Side-chain replacements in a minibinder against TsaE

The target is the tRNA threonylcarbamoyladenosine biosynthesis protein TsaE from Mycoplasmatota.

Target sequence: MILNKEFKTSSLEELNIVADYVLENLTKSKVILLNGELGAGKTALIKKIAFKLGIKETITSPTFGYMKQYNGLIHMDAYNLSGSIEEFEDYKEDNDILAIEWSNNVDIFYNNYVYIEALIDIYENHIFKVKVVK

Starting binder sequence: PPPTPEERKRIAEQAERGLRLAGRLIARAKGENAPDILREAELIPKILAKMDERGNLDKAEQYLDQVERILN

Backbone model:
């Protein structure tokens, strides 16, 4: 089953609605795939998700190691990565959400996930197109 | 299959390089960003070990090269 929903936000505070929808519709894998141009809001959305999970640490995109691990959340940034990510996935446990920025750069073999495309329109609104694949 | 003697030597060299690079990142971890840097740096030896365990030695080399480029 596939659900599609689009969110148009004019401020970063409006990301709470998108984060709530993503968390309410997590699939069995608990994988979140995020794609879209630099500055479109991928990391900002992950920060909102982490906050709602009760993660108190500051969330920033991984820079040199492609991955950061928090209690209940694994955050990857695949901007400079390609191919398989099995070595990183080896650290995912059943209760972990795995959020991957730039996930189109790497091989994804999950059959259920939340897929998010983040865009900026011509009026500088942040658009989040959310596809839930169950 | 088990690694060849040449592969074992390469794995050992990669592991040593990984520890050195992680150490350089930790040594640079100062101020308000230190906990964030430490969080990412501590995974370097762990991720590298998984690459070596899976026999992905060229991938391990590329991973180490990426880490080193950011340090420079």
């Amino acid at each position: 089953m596939i659900l599609n929903k689009e969110f148009k936000t004019s401020s970063l505070e409006e990301l709470n609605i998108v984060a709530d929808y993503v968390l309410e519709n997590l699939t069995k894998s608990k994988v979140i795939l995020l794609n879209g141009e630099l500055g479109a809001g991928k990391t900002a959305l992950i920060k909102k998700i982490a906050f709602k999970l009760g993660i108190k640490e500051t969330i920033t995109s991984p820079t040199f190691g492609y991955m950061k691990q928090y209690n209940g959340l694994i955050h990857m940034d695949a901007y400079n990565l390609s191919g398989s990510i099995e070595e990183f996935e080896d650290y995912k446990e059943d209760n972990d959400i795995l959020a991957i920025e730039w996930s189109n750069n790497v091989d994804i073999f999950y059959n259920n996930y939340v897929y998010i495309e983040a865009l900026i329109d011509i009026y500088e609104n942040h658009i989040f197109k959310v596809k839930v694949v169950k | 299959p088990p690694p060849t003697p040449e592969e074992r030597k390469r794995i050992a060299e990669q592991a040593e390089r990984g520890l050195r690079l992680a150490g350089r990142l930790i040594a640079r971890a100062k101020g308000e960003n230190a906990p964030d840097i430490l969080r990412e740096a501590e995974l370097i030896p762990k991720i590298l070990a998984k690459m070596d365990e899976r026999g992905n030695l060229d991938k391990a080399e590329q991973y180490l090269d990426q880490v080193e480029r950011i340090l420079n």

Every structure here is predicted, and every outcome comes from comparing computed interfaces, not from measurement.

Candidate 1. D36H/A41W changes two residues in the binder's second helix. In the starting design, the first baseline, Asp36 forms a hydrogen bond with target Thr60 and a salt bridge with target Lys68, while Ala41 rests against target Phe64. Predicted affinity falls sharply, and the replacements are discarded. The binder can no longer be placed reliably on the target. Histidine removes the charge that pairs with the lysine, and tryptophan may be too large for the alanine's space, so either could be responsible.

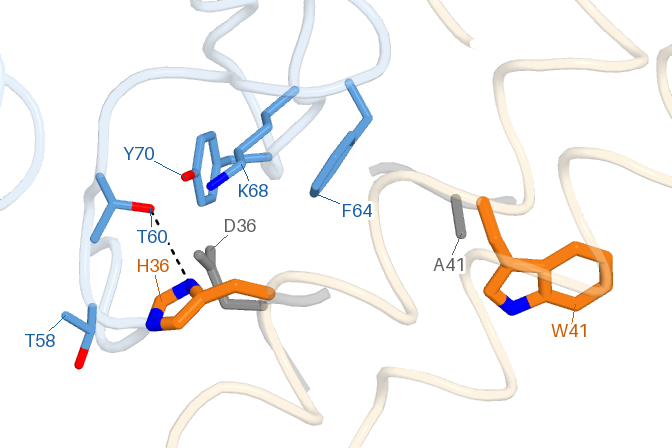
D36H/A41W near target Thr60, Phe64 and Lys68, with old side chains in gray, new ones in orange and target residues in blue. These views use one predicted model apiece and draw its polar contacts as dashes; the text follows the consensus of the predictions, so the two can differ.

Candidate 2. R20E/I70V alters Arg20 in the first helix, which has no consistent contact with the target, and Ile70 in the third, which touches target Phe64. Predicted affinity is essentially unchanged, so the baseline stays. Glu20 also lies outside the interface, and Val70 still reaches the phenylalanine. The smaller hydrophobic side chain apparently does much the same job.

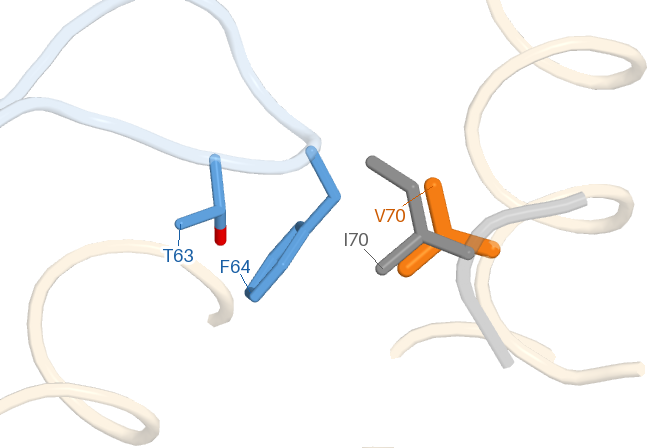
I70V beside target Thr63 and Phe64.

Candidate 3. Q66N/I70K acts on the third helix, where Gln66 lies against target Tyr66 and Ile70 against target Phe64. This candidate is expected to be a stronger binder and becomes the baseline. Both ring contacts survive, while Asn66 adds a hydrogen bond to target Tyr66 and Lys70 adds one to the backbone of target Thr63. Lysine can do both jobs because it has a hydrocarbon stem and a polar tip. Elsewhere, binder Ala41 leaves target Phe64, and binder Glu40 loses its side-chain bond to target Thr63 and its packing with Gly65. The new bonds plausibly outweigh these losses, though neither replacement is tested alone.

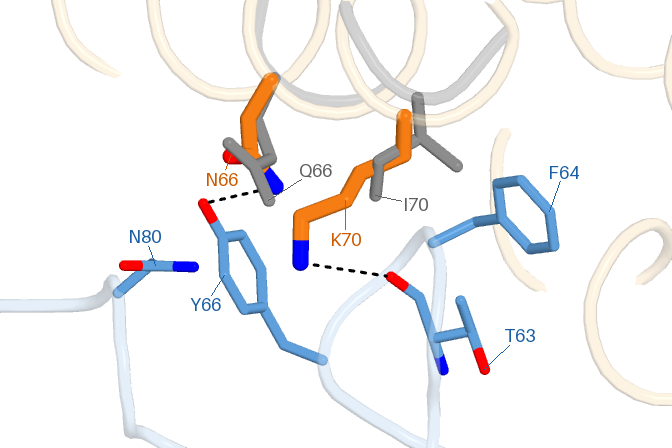
Q66N/I70K with target Thr63, Phe64, Tyr66 and Asn80.

Candidate 4. I47F/L71H replaces Ile47, which nestles among target Met67, Phe88 and Tyr91, and Leu71, which meets target Phe64. Predicted binding is much weaker, and neither change is kept. No dependable arrangement of the complex emerges. A rigid ring may crowd the space that isoleucine fills, or the more polar histidine may be a poor substitute for leucine.

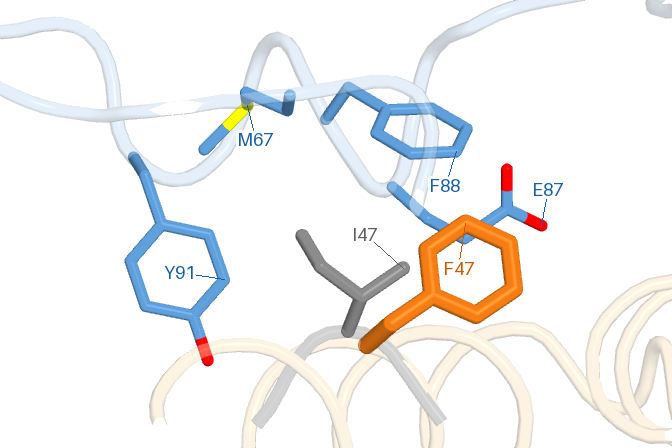
I47F overlaid on the baseline's pose, among target Met67, Glu87, Phe88 and Tyr91.

Candidate 5. K50R/M51R places two arginines in the second helix. Lys50 lies along target Glu87, Asp90 and Tyr91, and Met51 contacts target Glu87 and Phe88. By the score the pair is far inferior, and the baseline stands. The binding geometry becomes uncertain. Positive charge might seem suited to this acidic patch, but arginine at position 51 may put a charge where the target's Phe88 needs a nonpolar neighbor.

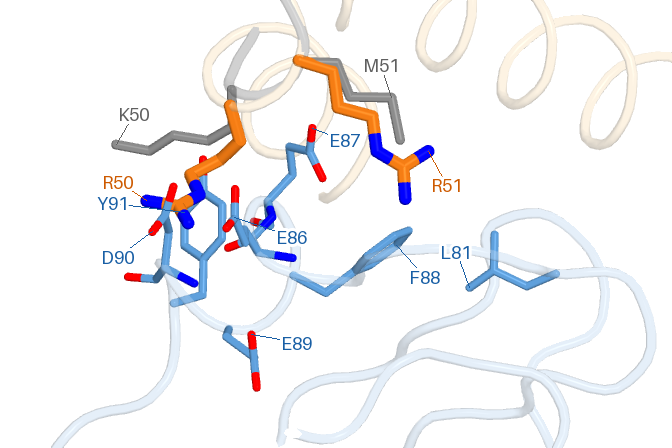
K50R/M51R superimposed on the baseline's pose, near target Glu87, Phe88, Asp90 and Tyr91.

Candidate 6. E40Q/L43F/K70L changes three interface residues. Glu40 hydrogen-bonds to the backbone of target Thr63, Phe64 and Gly65, Leu43 touches target Met67 and Lys68, and Lys70 engages target Thr63 and Phe64. Predicted affinity is far lower, and all three replacements are dropped. Gln40 retains only the backbone bond to target Phe64, Phe43 trades target Lys68 for Tyr91, and Leu70 keeps its neighbors but loses the hydrogen bond. Binder Arg39, Ile47 and Tyr63 also lose some packing. A carboxylate probably suits the target loop's backbone NH groups better than an amide does, although the other changes may share the blame.

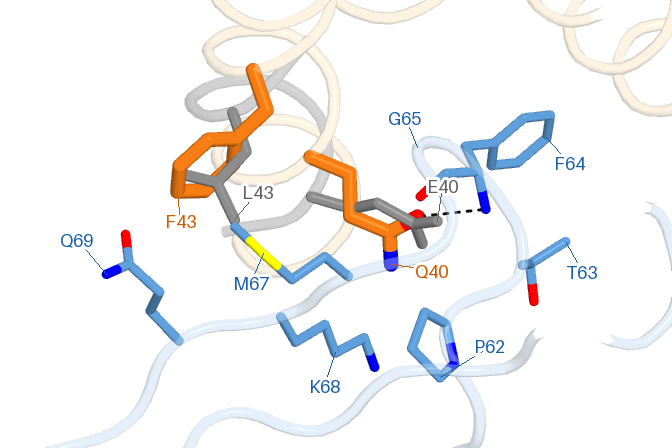
E40Q/L43F with target Pro62 through Gly65, Met67 and Lys68.

Candidate 7. E40F/K46L replaces the loop-binding Glu40 together with Lys46, which leans on target Tyr91 and hydrogen-bonds to it through its own backbone. The result is expected to be a much weaker binder and is set aside. Its position on the target is unresolved. Phenylalanine cannot reproduce the glutamate's hydrogen bonds, a likely cost that cannot be separated from any effect of Leu46.

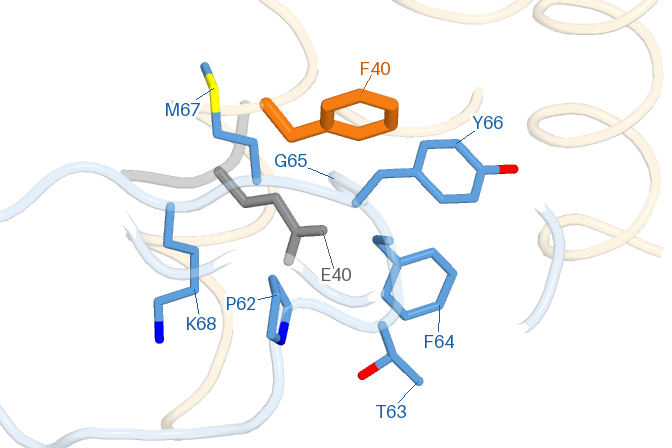
E40F beside target residues Pro62 through Lys68.

Candidate 8. E40D/Y63F shortens Glu40 at the target loop and removes the hydroxyl from binder Tyr63, which sits against target Gly65, Tyr66 and Phe88. Predicted affinity falls steeply, leaving the baseline in place. The prediction yields no trustworthy contacts. Aspartate keeps the charge but may not reach the loop's backbone, and the missing hydroxyl could also matter. Even conservative replacements can disrupt a modelled interface.

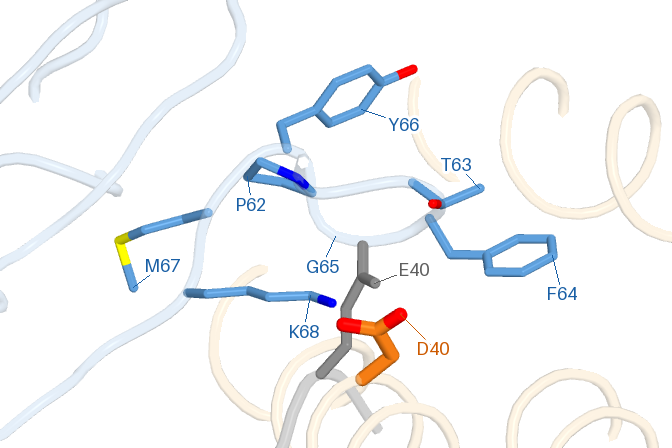
E40D with target Thr63, Phe64, Gly65 and their neighbors.

Candidate 9. I47H/Y63V alters two binder residues that both touch target Phe88. Ile47 also meets target Met67 and Tyr91, and Tyr63 meets target Gly65 and Tyr66. This candidate is greatly inferior by the score and is not retained. It has no well-defined binding mode. A polar ring at one position and a much smaller side chain at the other probably leave the target's hydrophobic surface poorly covered.

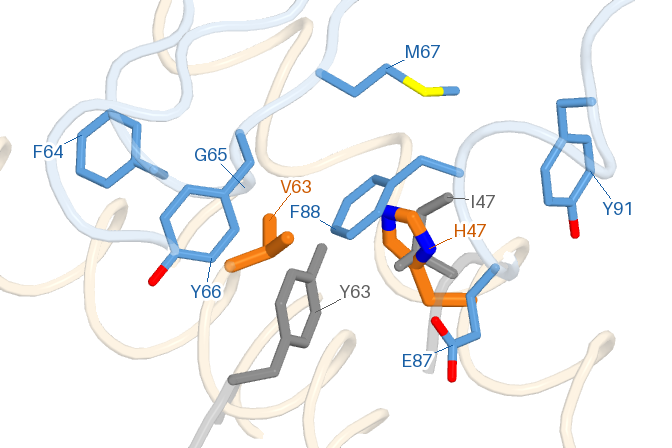
I47H/Y63V laid over the baseline's pose, with target Tyr66, Met67, Phe88 and Tyr91.

Candidate 10. M51N/K59Y exchanges Met51, next to target Glu87 and Phe88, and Lys59, which hydrogen-bonds to target Ser84 and forms a salt bridge with target Glu87. Predicted binding is far weaker, so the baseline is unchanged. The complex cannot be modelled with confidence. Tyrosine cannot supply the salt bridge, and asparagine, like arginine earlier, makes position 51 polar. Either change could account for the result.

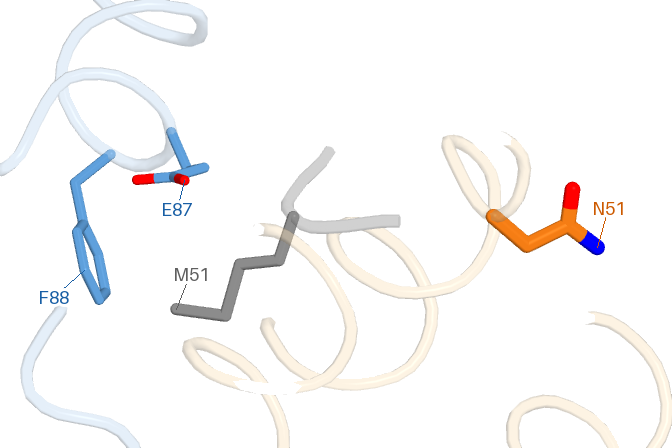
M51N overlaid on the baseline's pose, beside target Glu87 and Phe88.

Candidate 11. R39E/K46R involves Arg39, which forms a salt bridge with target Glu57, touches target Tyr70 and bonds to the backbone of target Gln69, and Lys46, the partner of target Tyr91. Predicted affinity is lower, and the pair is discarded. Glu39 now puts a negative charge close to the target's Glu57. Arg46 still touches Tyr91 but lacks the backbone hydrogen bond, while binder Ile37 gains contact with target Phe64. Turning attraction into repulsion is a likely cause, with the lost bond possibly contributing.

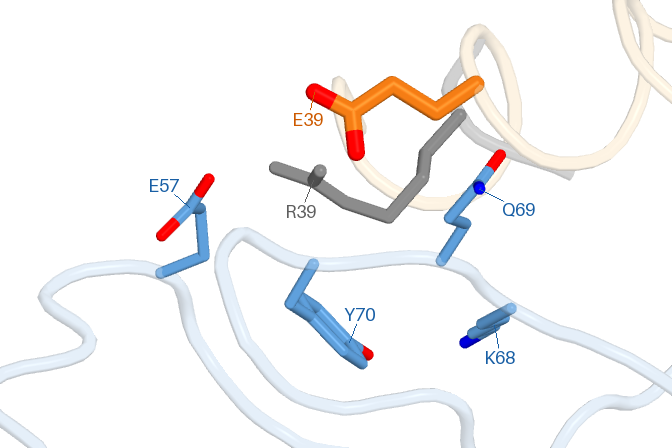
R39E with target Glu57, Lys68, Gln69 and Tyr70.

Candidate 12. L25V/K50R changes Leu25, which reaches from the first helix to target Phe64, and Lys50, alongside target Glu87, Asp90 and Tyr91. Predicted affinity rises, and both replacements enter the baseline. The new side chains keep the same partners, so their own contacts do not explain the gain. A subtle adjustment of fit may, since binder Asp36 gains packing with target Lys68 and a hydrogen bond to target Tyr70, and binder Arg39 now rests against target Gln69. The tolerance of Arg50 here suggests that M51R is the main liability in candidate 5.

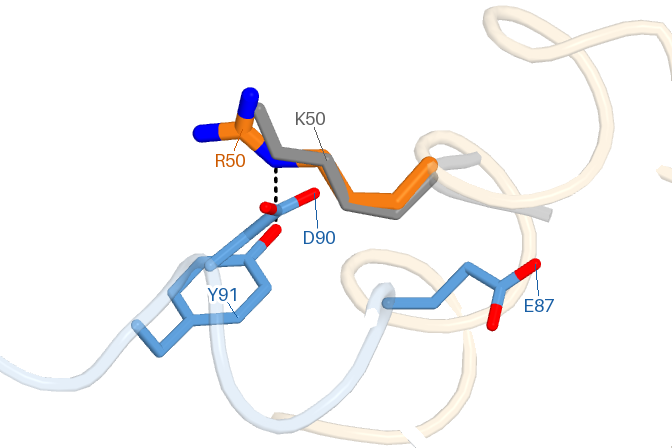
K50R beside target Glu87, Asp90 and Tyr91.

Candidate 13. T4E/D36E replaces Thr4, a loop residue with no lasting target contact, and Asp36, which hydrogen-bonds to target Thr60 and Tyr70 and pairs with target Lys68. The design is expected to be a weaker binder and is not carried forward. Glu4 stays clear of the target. Glu36 touches target Thr58 and Thr60 but makes none of the former polar bonds, and binder Arg39 loses its packing with target Gln69. The extra methylene probably carries the carboxylate out of position.

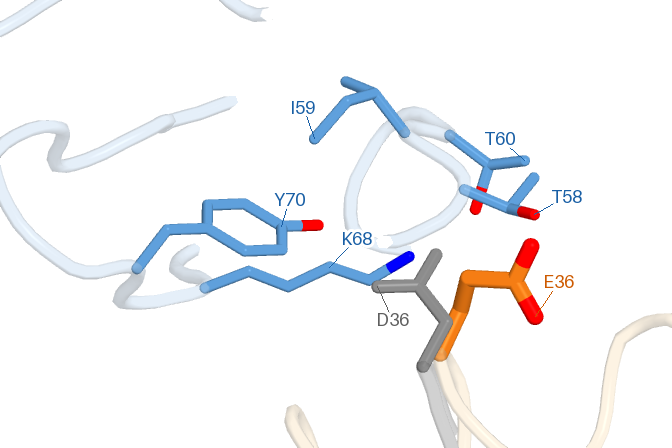
D36E among target Thr58, Thr60, Lys68 and Tyr70.

Candidate 14. D36N/N56D removes the charge from Asp36, the partner of target Thr60, Lys68 and Tyr70, and adds one at Asn56, a binder loop residue that hydrogen-bonds to target Glu87. Predicted affinity falls a long way, and the baseline holds. Asn36 keeps the bond to target Tyr70 and finds the backbone of Thr58, but the salt bridge and the Thr60 bonds disappear. Asp56 disengages, perhaps repelled by the target's Glu87, and binder Ile47 loses touch with target Met67. Together with candidate 13, this suggests that both charge and length matter at position 36, though neither comparison isolates it.

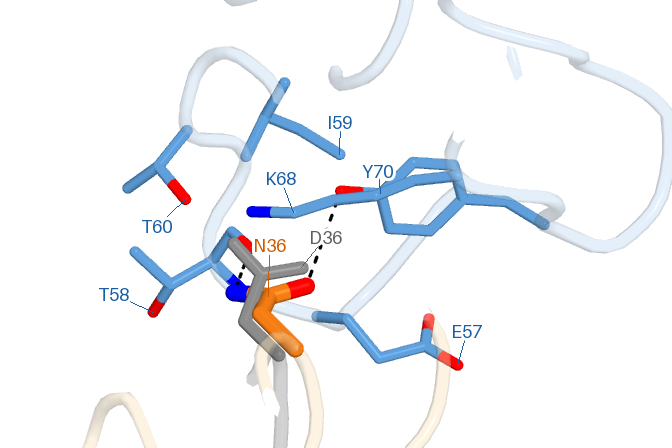
D36N with target Thr58, Thr60, Lys68 and Tyr70.

Candidate 15. L19E/D52L/R54Y changes Leu19 and Asp52, neither in regular contact with the target, and Arg54, which lies against target Glu86 and Glu87 and forms salt bridges with Glu86 and Asp90. Predicted binding is stronger, making this the new baseline. Glu19 and Leu52 remain off the interface, while Tyr54 covers the same two glutamates and hydrogen-bonds to target Asp90. Binder Ile37 gains contact with target Phe64, and binder Ile47 with target Glu87. Meanwhile, binder Arg39 loses packing with target Gln69 and Tyr70, and binder Tyr63 loses a backbone bond to target Gly65. The new ring and hydroxyl may compensate for the salt bridges, but the contacts do not settle which replacement helps.

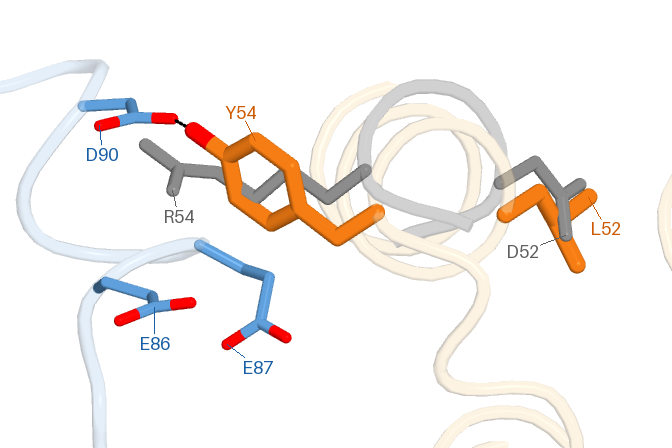
D52L/R54Y with target Glu86, Glu87 and Asp90.

Candidate 16. D36Q/E40M/K46R revisits Asp36, bonded to target Thr60 and Lys68, Glu40, bonded to the target backbone from Thr63 to Gly65, and Lys46, against target Tyr91. Predicted affinity is much lower, and the replacements are rejected. No reliable placement of the binder is found. Removing both carboxylates probably undoes the main polar attachments of the second helix, and Arg46 may add to the cost.

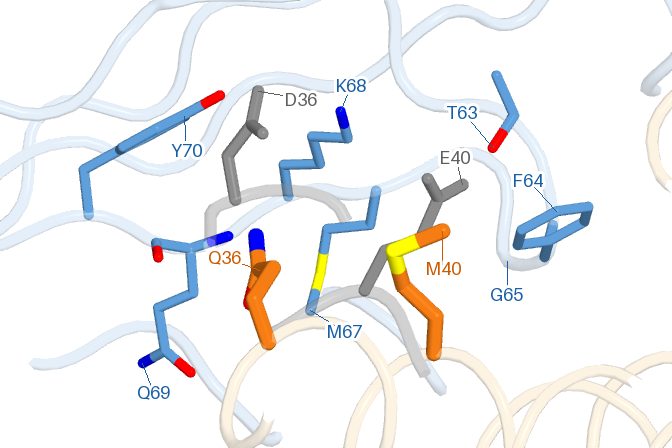
D36Q/E40M near target Thr63, Phe64, Gly65, Lys68 and Tyr70.

The best design overall is candidate 15, which carries L19E/L25V/K50R/D52L/R54Y/Q66N/I70K. Its predicted affinity is far higher than that of the starting design, and its interface is modelled with confidence.

Final binder sequence: PPPTPEERKRIAEQAERGERLAGRVIARAKGENAPDILREAELIPKILARMLEYGNLDKAEQYLDNVERKLN

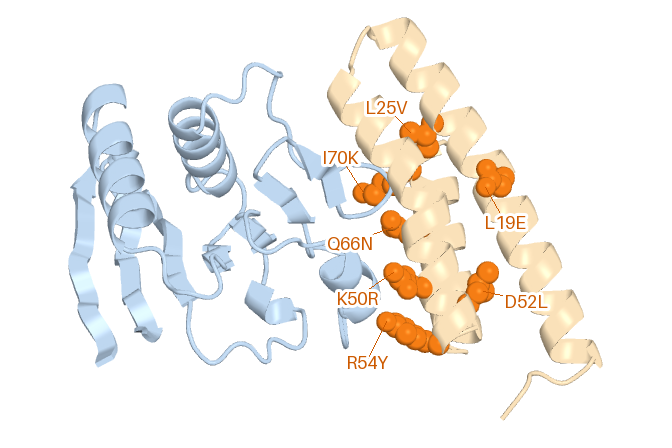
The whole final complex, with the target in pale blue, the binder in pale orange and side chains that differ from the start as orange spheres.

The predictions favor a binder with two precisely sized acids on its second helix: Asp36 for target Thr60 and Lys68, and Glu40 for the target backbone from Thr63 to Gly65. Further along, they favor nonpolar, nonaromatic side chains at Leu43, Ile47 and Met51, which join binder Tyr63 in covering the target surface around Met67, Phe88 and Tyr91. Target Phe64 is surrounded by binder Val25, Ile37, Lys70 and Leu71, with some latitude at positions 25 and 70.

Around this center, the favored residues are complementary polar partners. Binder Arg39 pairs with target Glu57, binder Lys46 meets target Tyr91, and binder Asn66 bonds to target Tyr66. The target's acidic stretch of Glu86, Glu87 and Asp90 takes cations and hydrogen-bond donors, here binder Arg50, Tyr54, Asn56 and Lys59. Since every candidate combines replacements, these preferences are inferences. With that caution, the predictions argue against resizing or neutralizing the binder's two acids, putting rings at positions 43 and 47 or polar groups at 51, and placing negative charge opposite target Glu57 or Glu87.